Mutations in a minibinder against a DMP19 domain protein

The target was the DNA mimic protein DMP19 C-terminal domain-containing protein from Bacillota.

Target sequence: MDRLAYEEWEQLWNQLFDKYEEKGYLSFSSDERIWFNVRGLIEAIENGGLISFYYNYGADYLDDTLEDLKKIDAIEVVHLLQKLNELFPNGNPPKDIDERNELIDSWDGQYNDLFEELDKKFYNEQQETLEIKLDKVVKRLLN

Starting binder sequence: MSKYSLFALLTYLGIVYFHPESSEESSEKAYRKLAEVAEELGASLEEILEIAREYYKRYWRFFRR

Computed backbone of the complex, before any changes:
Amino acid sequence: MDRLAYEEWEQLWNQLFDKYEEKGYLSFSSDERIWFNVRGLIEAIENGGLISFYYNYGADYLDDTLEDLKKIDAIEVVHLLQKLNELFPNGNPPKDIDERNELIDSWDGQYNDLFEELDKKFYNEQQETLEIKLDKVVKRLLN
Amino acid sequence: MSKYSLFALLTYLGIVYFHPESSEESSEKAYRKLAEVAEELGASLEEILEIAREYYKRYWRFFRR
Repeated sequence: MDRLAYEEWEQLWNQLFDKYEEKGYLSFSSDERIWFNVRGLIEAIENGGLISFYYNYGADYLDDTLEDLKKIDAIEVVHLLQKLNELFPNGNPPKDIDERNELIDSWDGQYNDLFEELDKKFYNEQQETLEIKLDKVVKRLLN
Repeated sequence: MSKYSLFALLTYLGIVYFHPESSEESSEKAYRKLAEVAEELGASLEEILEIAREYYKRYWRFFRR
């Protein structure tokens, strides 16, 4: 399966992000939101593993991201995120990014083996399939 | 701190510190935390700031919401 060239992909993403900044998150169509949230998740994982999603502003939309993953049948990725959610009080990562980061910092590395295990599952078993599923969404958006 | 936590932290702190819409208070806290990271790693603050700046450039449009 062929992906868009990086330069073309980056230009399209910048247009999506410009829409977000100009008109807001609620202006997104269903497919635009899926692209926005799921690409944000993938980039976070590539940045610093699954936990990077929670360290950064993307997890402010965690519930929507879980819904969007389900919409594209990426159920195993939902399970990976739910496993991380279990580490937070009552299974609920705080909506506030500073509070969320303080909690993660308080773990002081005790879950690093779990993070590595889940990241390996994502890389070895899920990423290629997720990229393919997301590419179908992006292709629907292109006219 | 694992490699994964370090990259995530540097990206977050880089976004807070380098993005022009961040408040002065948040930016100052991010700067102090970046200095702590440099000390823990035995690296210069200049080296850590450069890495954080590159992560900000690469990732801010995916993470800042």

All structures and effects here were predicted rather than measured, so real binding may differ.

The first variant combined Tyr12→His, in the binder's first helix, with Arg65→Asn at its C-terminus. Tyr12 had rested against target Tyr57 and Ile97 and hydrogen-bonded to Asp98, while Arg65 also touched Tyr57. The result was a large predicted loss, with no reliable bound pose. The shorter histidine may not have reached Asp98, though either mutation could have been responsible.

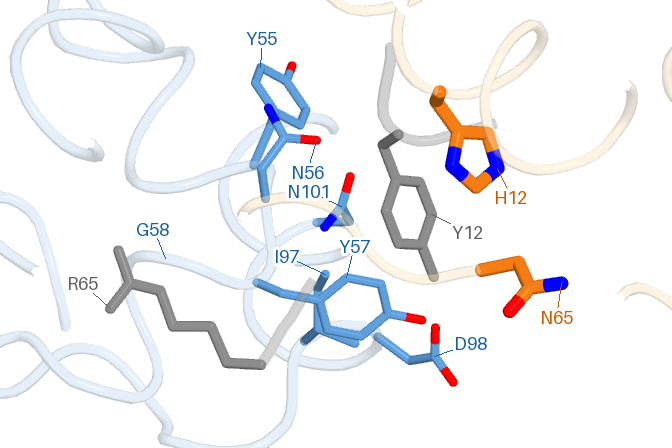
Tyr12→His and Arg65→Asn near target Tyr57, Ile97 and Asp98, with old side chains gray, new ones orange and target residues blue. Throughout, dashed lines are the polar contacts of just the one model drawn; some don't hold up in repeat predictions, and the text doesn't count them.

Arg61→Leu changed a third-helix residue that formed a salt bridge with target Glu10, hydrogen-bonded to Asn14 and lay against Phe17. It was predicted to impair binding severely, and the binder's placement became uncertain. Leucine offers hydrophobic surface but no charge or side-chain hydrogen bonds, so the polar end of arginine probably mattered.

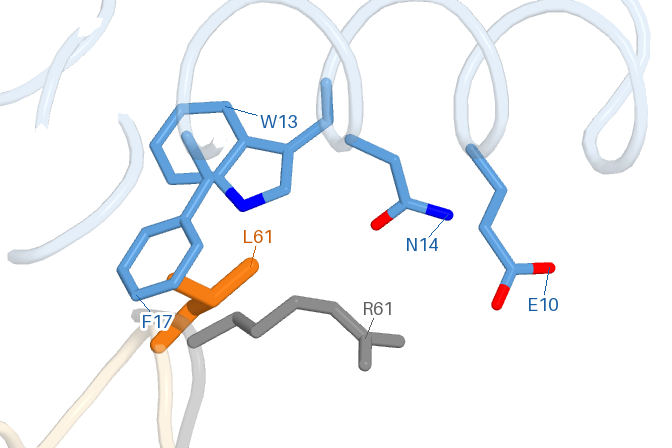
Arg61→Leu laid onto the parent's pose, beside target Glu10, Asn14 and Phe17.

In the same helix, Tyr59→Leu replaced a ring that leaned on target Glu43 and Asn47. Predicted binding diminished sharply. No dependable complex emerged, but a short, branched side chain plausibly could not cover that surface as the flat ring had.

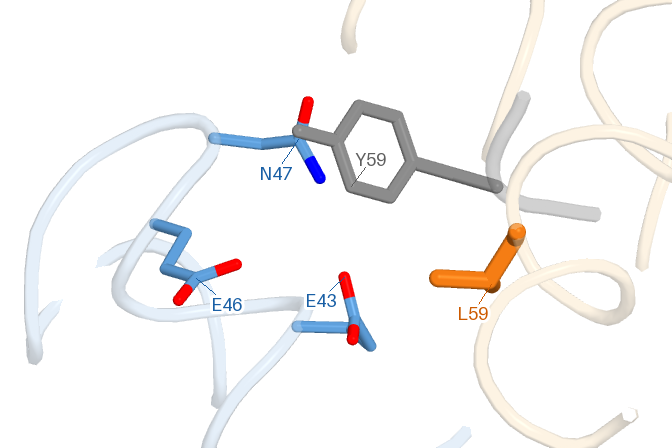
Tyr59→Leu with target Glu43, Glu46 and Asn47.

The next variant paired Ile15→Val with Arg61→Leu. Binder Ile15 only grazed target Asn56 and Tyr57, whereas Arg61 engaged Glu10, Asn14 and Phe17. The predicted loss was large and the pose unresolved. Since Arg61→Leu had done similar damage alone, this said little about valine.

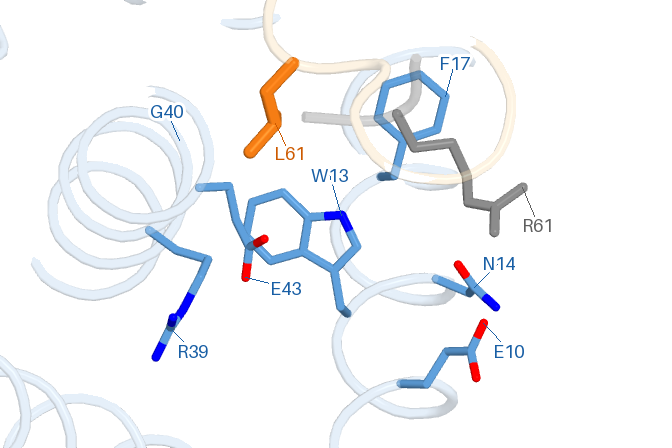
Arg61→Leu from the double variant, overlaid on the parent's pose near target Glu10, Asn14 and Phe17.

Arg61→Pro and Arg65→Ser removed both the arginine facing target Glu10, Asn14 and Phe17 and the one touching target Tyr57. Together they were predicted to diminish binding greatly, leaving no trustworthy pose. Besides giving up the salt bridge, proline lacks a backbone NH and may have distorted the end of the helix.

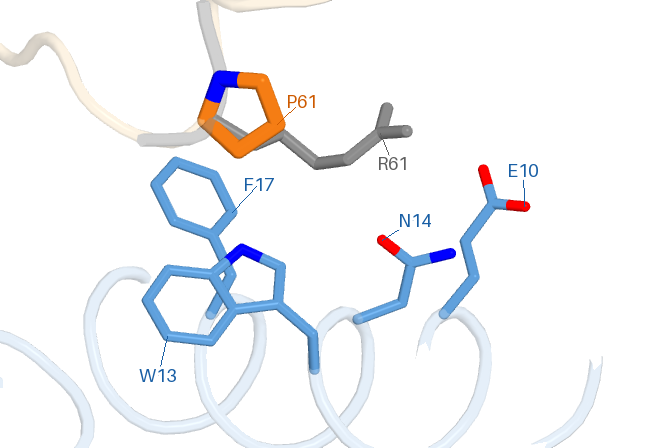
Arg61→Pro on the parent's pose, with target Glu10, Trp13, Asn14 and Phe17.

Arg65→Thr altered only the binder's last residue, which lay against target Tyr57. This brought a predicted loss, milder than the preceding ones. The geometry was uncertain, but threonine may have been too short to hold the tail against the target.

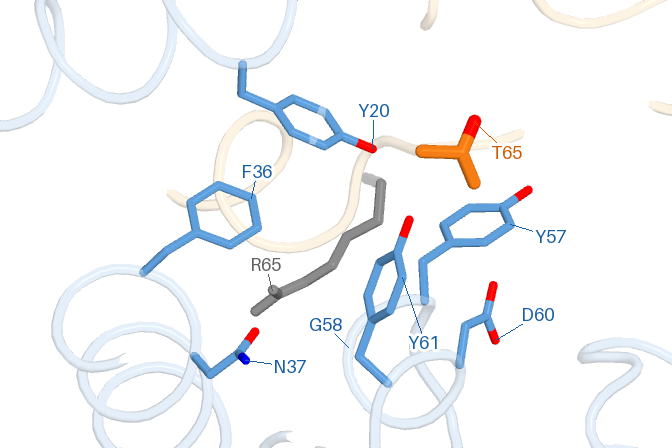
Arg65→Thr superimposed on the parent's pose, near target Phe36, Tyr57 and Tyr61.

Thr11→Ile came with Arg64→His. Binder Thr11 touched and hydrogen-bonded to target Asn47, while Arg64 merely brushed target Phe17, Tyr20 and Tyr57. The pair was predicted to impair binding and could not be placed reliably. Losing the threonine hydroxyl is a reasonable explanation, although histidine may have contributed.

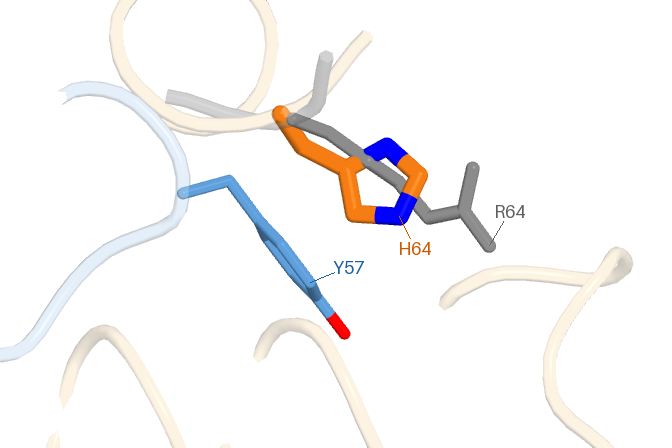
Arg64→His laid onto the parent's pose beside target Tyr57.

Phe7→His and Tyr12→Ile both fell in the first helix. Phe7 had only marginal contact with target Asn47 and Gly48, and Tyr12 reached target Tyr57, Ile97 and Asp98. A large predicted loss followed, without a settled pose. Suspicion fell mainly on position 12, because isoleucine has neither the ring nor the hydroxyl, but the effects were not separated.

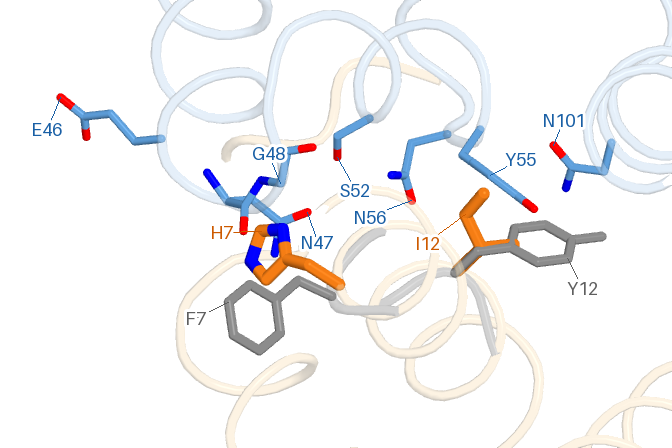
Tyr12→Ile and Phe7→His on the parent's pose, near target Asn47, Gly48, Tyr55 and Asn56.

Ser5→Ile changed a first-helix residue with no consistent target contact. It was predicted to boost binding strongly, and this variant became the parent. Ile5 settled against target Tyr55. Nearby, binder Ser2 gained a hydrogen bond to target Asn112, and binder Tyr4 moved from target Gly48 to Asn112 and Phe115. The larger hydrophobic side chain probably helped seat the start of the helix.

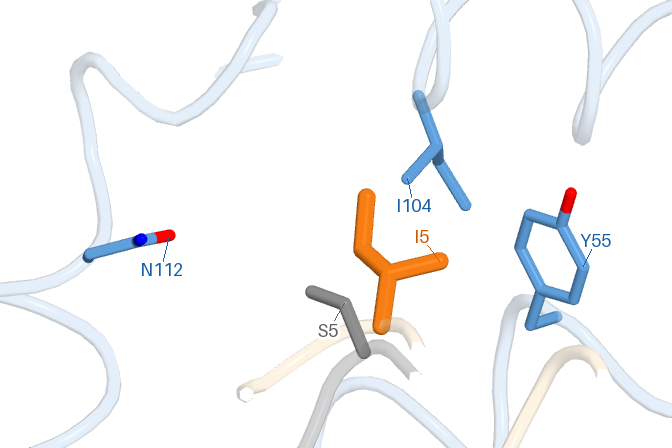
Ser5→Ile with target Tyr55, Ile104 and Asn112.

On that parent, Thr11→Asn was combined with Phe63→Val. Thr11 bonded to target Asn47, and Phe63, in the third helix, sat among target Glu43, Ala44, Asn47 and Asn56. The variant was predicted to impair binding heavily and had no reliable pose. Valine likely left much of the ring's space empty, and asparagine may have disturbed the hydrogen bond.

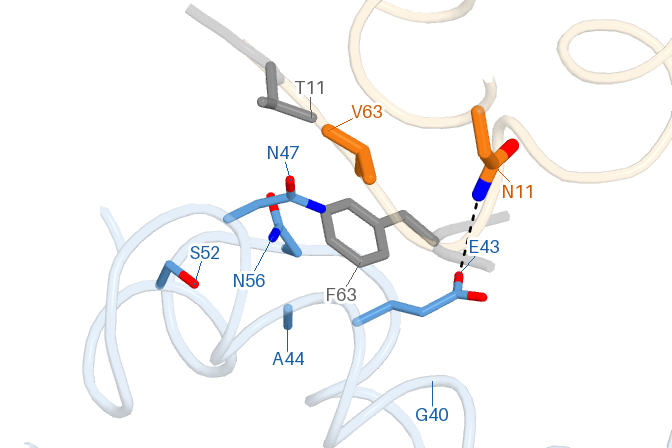
Phe63→Val and Thr11→Asn among target Glu43, Ala44, Asn47 and Asn56.

Phe7→Asp and Phe63→Gln replaced the ring skimming target Asn47 and Gly48 and the ring lodged by target Glu43, Ala44, Asn47 and Asn56. The predicted loss was large, and the complex was poorly defined. Glutamine may have filled the site badly, while aspartate added negative charge near an already acidic stretch of the target.

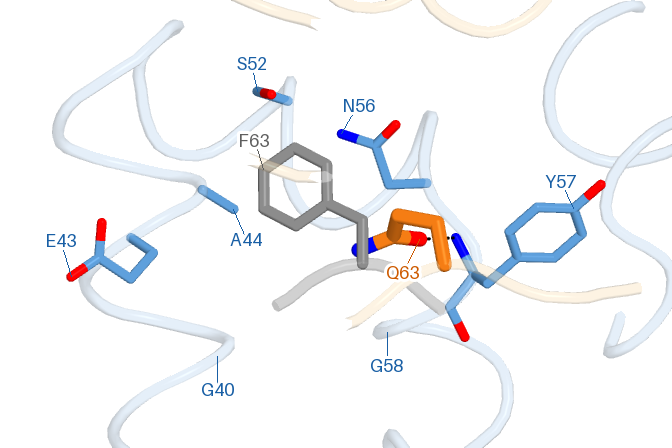
Phe63→Gln with target Glu43, Ala44 and Asn56.

Next came Phe7→Arg with Leu9→Lys. Phe7 lightly touched target Asn47 and Gly48, and Leu9 rested on target Tyr55. This gave a predicted gain, and both mutations were carried forward. Arg7 lay along Asn47, while Lys9 kept the Tyr55 contact and added a salt bridge to target Asp105. The binder's C-terminal end gained backbone hydrogen bonds to target Tyr57 and Gly58, although Ile5 left Tyr55 and Tyr12 left Tyr57. Long, positive side chains plausibly suited the acidic surface, but neither could be credited alone.

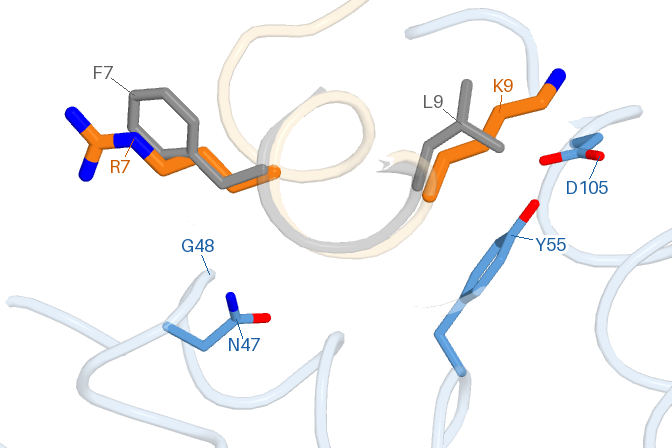
Phe7→Arg and Leu9→Lys with target Asn47, Gly48, Tyr55 and Asp105.

Ala8→Asp changed a small first-helix residue that fitted against target Ser52 and Tyr55, its backbone hydrogen-bonded to Asn56. It was predicted to diminish binding greatly. Asp8 nevertheless kept the packing and formed hydrogen bonds to target Asn47 and Ser52, while binder Arg7 stopped resting on Asn47. Burying a carboxylate in so tight a space probably cost more than the new bonds returned.

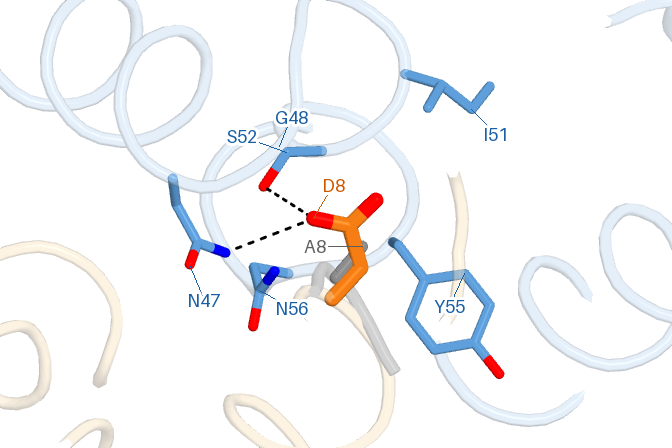
Ala8→Asp amid target Asn47, Ser52, Tyr55 and Asn56.

Lys9→Ile was paired with Arg64→Tyr. Lys9 contacted target Tyr55 and Asp105. In this parent, Arg64 lay against target Phe17, Tyr20, Phe36 and Tyr61, with a backbone hydrogen bond to Gly58. The pair was predicted to improve binding and became the new parent. Ile9 retained Tyr55 without the salt bridge, and Tyr64 retained only Phe17. Elsewhere, binder Tyr4 and Tyr12 regained target Gly48 and Tyr57, respectively, and Arg7 bonded to the backbone of target Glu46. Better hydrophobic fit is possible, but the contacts did not clearly explain the gain.

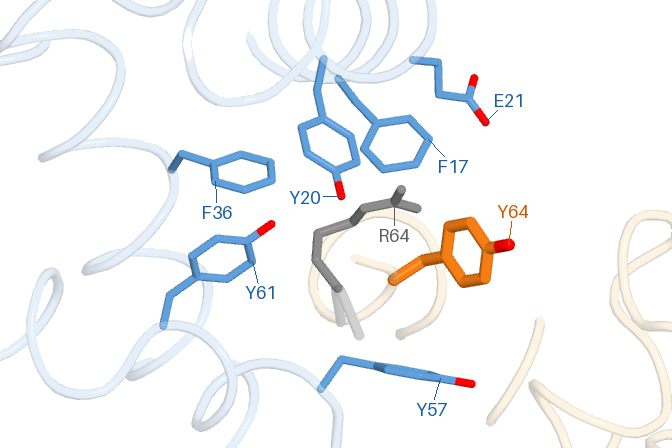
Arg64→Tyr near target Phe17, Tyr20, Phe36 and Tyr61.

Val16→Phe enlarged a first-helix residue that scarcely reached target Tyr57. The outcome was a large predicted loss. The new ring did meet Tyr57, and binder Ala8 regained target Tyr55, but Thr11 lost its packing against target Asn47. The bulk may have nudged the helix, though these small changes hardly accounted for the size of the loss.

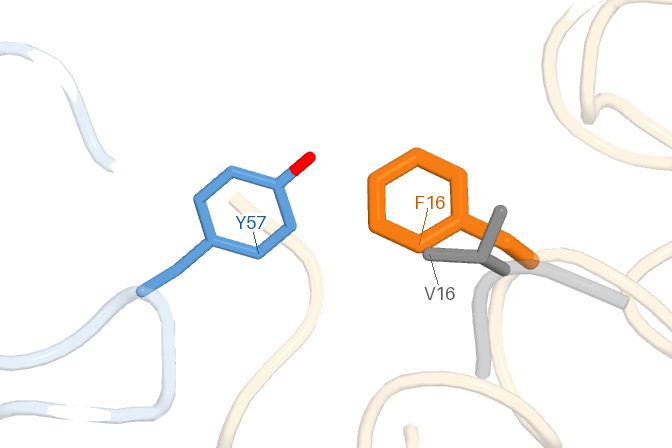
Val16→Phe beside target Tyr57.

Ile9→Lys and Thr11→Ile changed the residue resting on target Tyr55 and the one hydrogen-bonded to target Asn47. They were predicted to impair binding severely. Lys9 recovered its salt bridge to target Asp105, but Ile11 touched Asn47 without bonding to it. Binder Arg7 also lost its hydrogen bonds to the target backbone, and Arg58 its salt bridge to target Glu43. Because an earlier parent had accommodated Lys9, the missing hydroxyl at position 11 seemed the likelier cause.

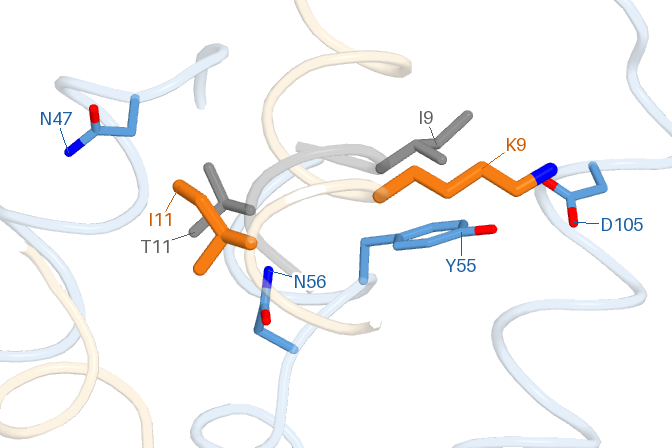
Thr11→Ile and Ile9→Lys with target Asn47, Tyr55 and Asp105.

Ile5→Ala was made together with Tyr12→Leu. Ile5 by now touched target Ile51, while Tyr12 lay against target Tyr55, Tyr57 and Ile97 and hydrogen-bonded to Asp98. Predicted binding diminished steeply, with no credible pose. Both mutations trimmed interface side chains, and leucine could not bond to Asp98, so both may have contributed.

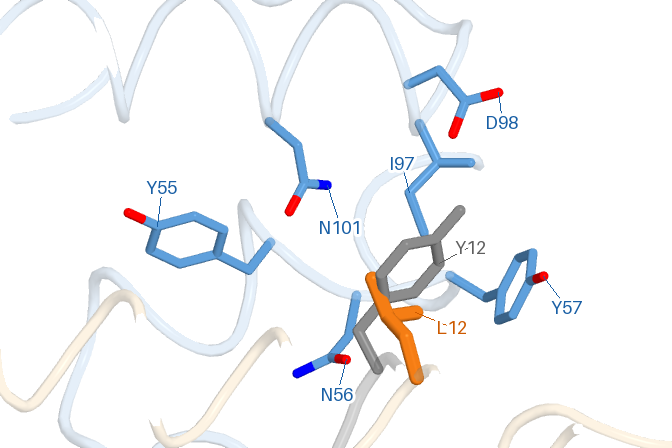
Tyr12→Leu with target Tyr55, Tyr57, Ile97 and Asp98.

Phe62→His swapped a third-helix ring that sat against target Trp9, Trp13, Arg39 and Glu43. Predicted binding was essentially unchanged, and the parent was kept. His62 lost Trp9 but held the other contacts, while binder Ile15 and Tyr64 picked up target Tyr57. A smaller, more polar ring apparently sufficed here.

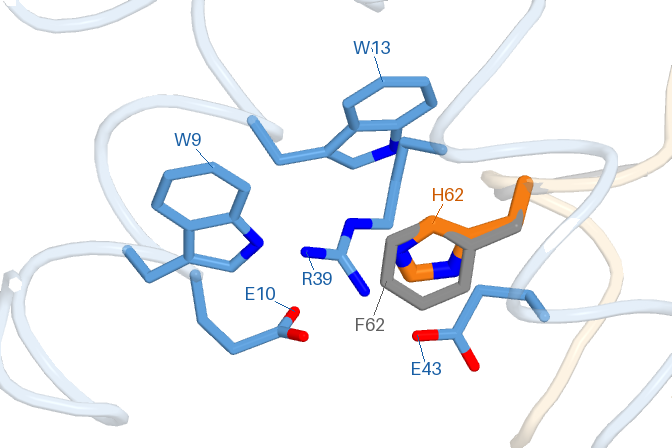
Phe62→His with target Trp9, Trp13, Arg39 and Glu43.

The best design overall carried Ser5→Ile, Phe7→Arg, Leu9→Ile and Arg64→Tyr. It showed a large predicted gain over the start, with a confidently modelled interface.

Final binder sequence: MSKYILRAILTYLGIVYFHPESSEESSEKAYRKLAEVAEELGASLEEILEIAREYYKRYWRFFYR

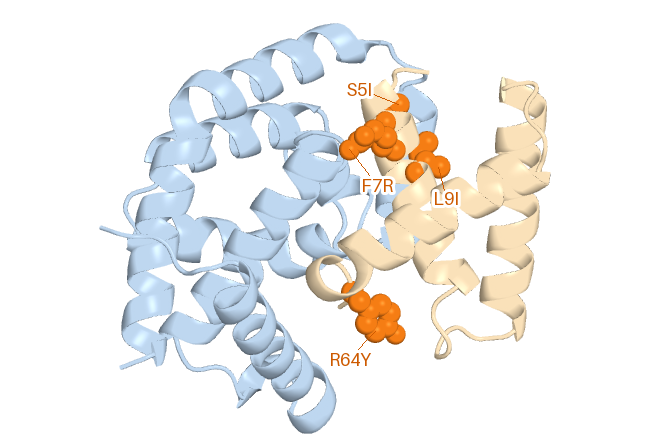
The final complex, with the target pale blue, the binder pale orange and side chains that differ from the start shown as orange spheres.

For this target, the predictions favored a first helix with hydrophobic side chains at binder positions 5 and 9, facing target Ile51 and Tyr55, and a small alanine at 8 against target Ser52. They also favored Thr11 for bonding to target Asn47, Tyr12 for spanning target Tyr57, Ile97 and Asp98, and Arg7 beside target Glu46 and Asn47. The evidence for positions 7, 9, 11 and 12 came only from paired mutations.

At the binder's other end, the predictions favored aromatic rings at 59 and 63 around target Glu43 and Asn47, and a long arginine at 65 by target Tyr57. They also favored Arg61, which in the final model reached target Asn14, Phe17 and Asp18. Position 62 accepted phenylalanine or histidine, and Tyr64 fitted against target Phe17, though neither 63 nor 64 was changed alone. The changes to avoid, by these predictions, were aspartate at 8, a bulky ring at 16, leucine at 59 or 61, and probably any loss of the hydroxyls at 11 and 12 or the ring at 63.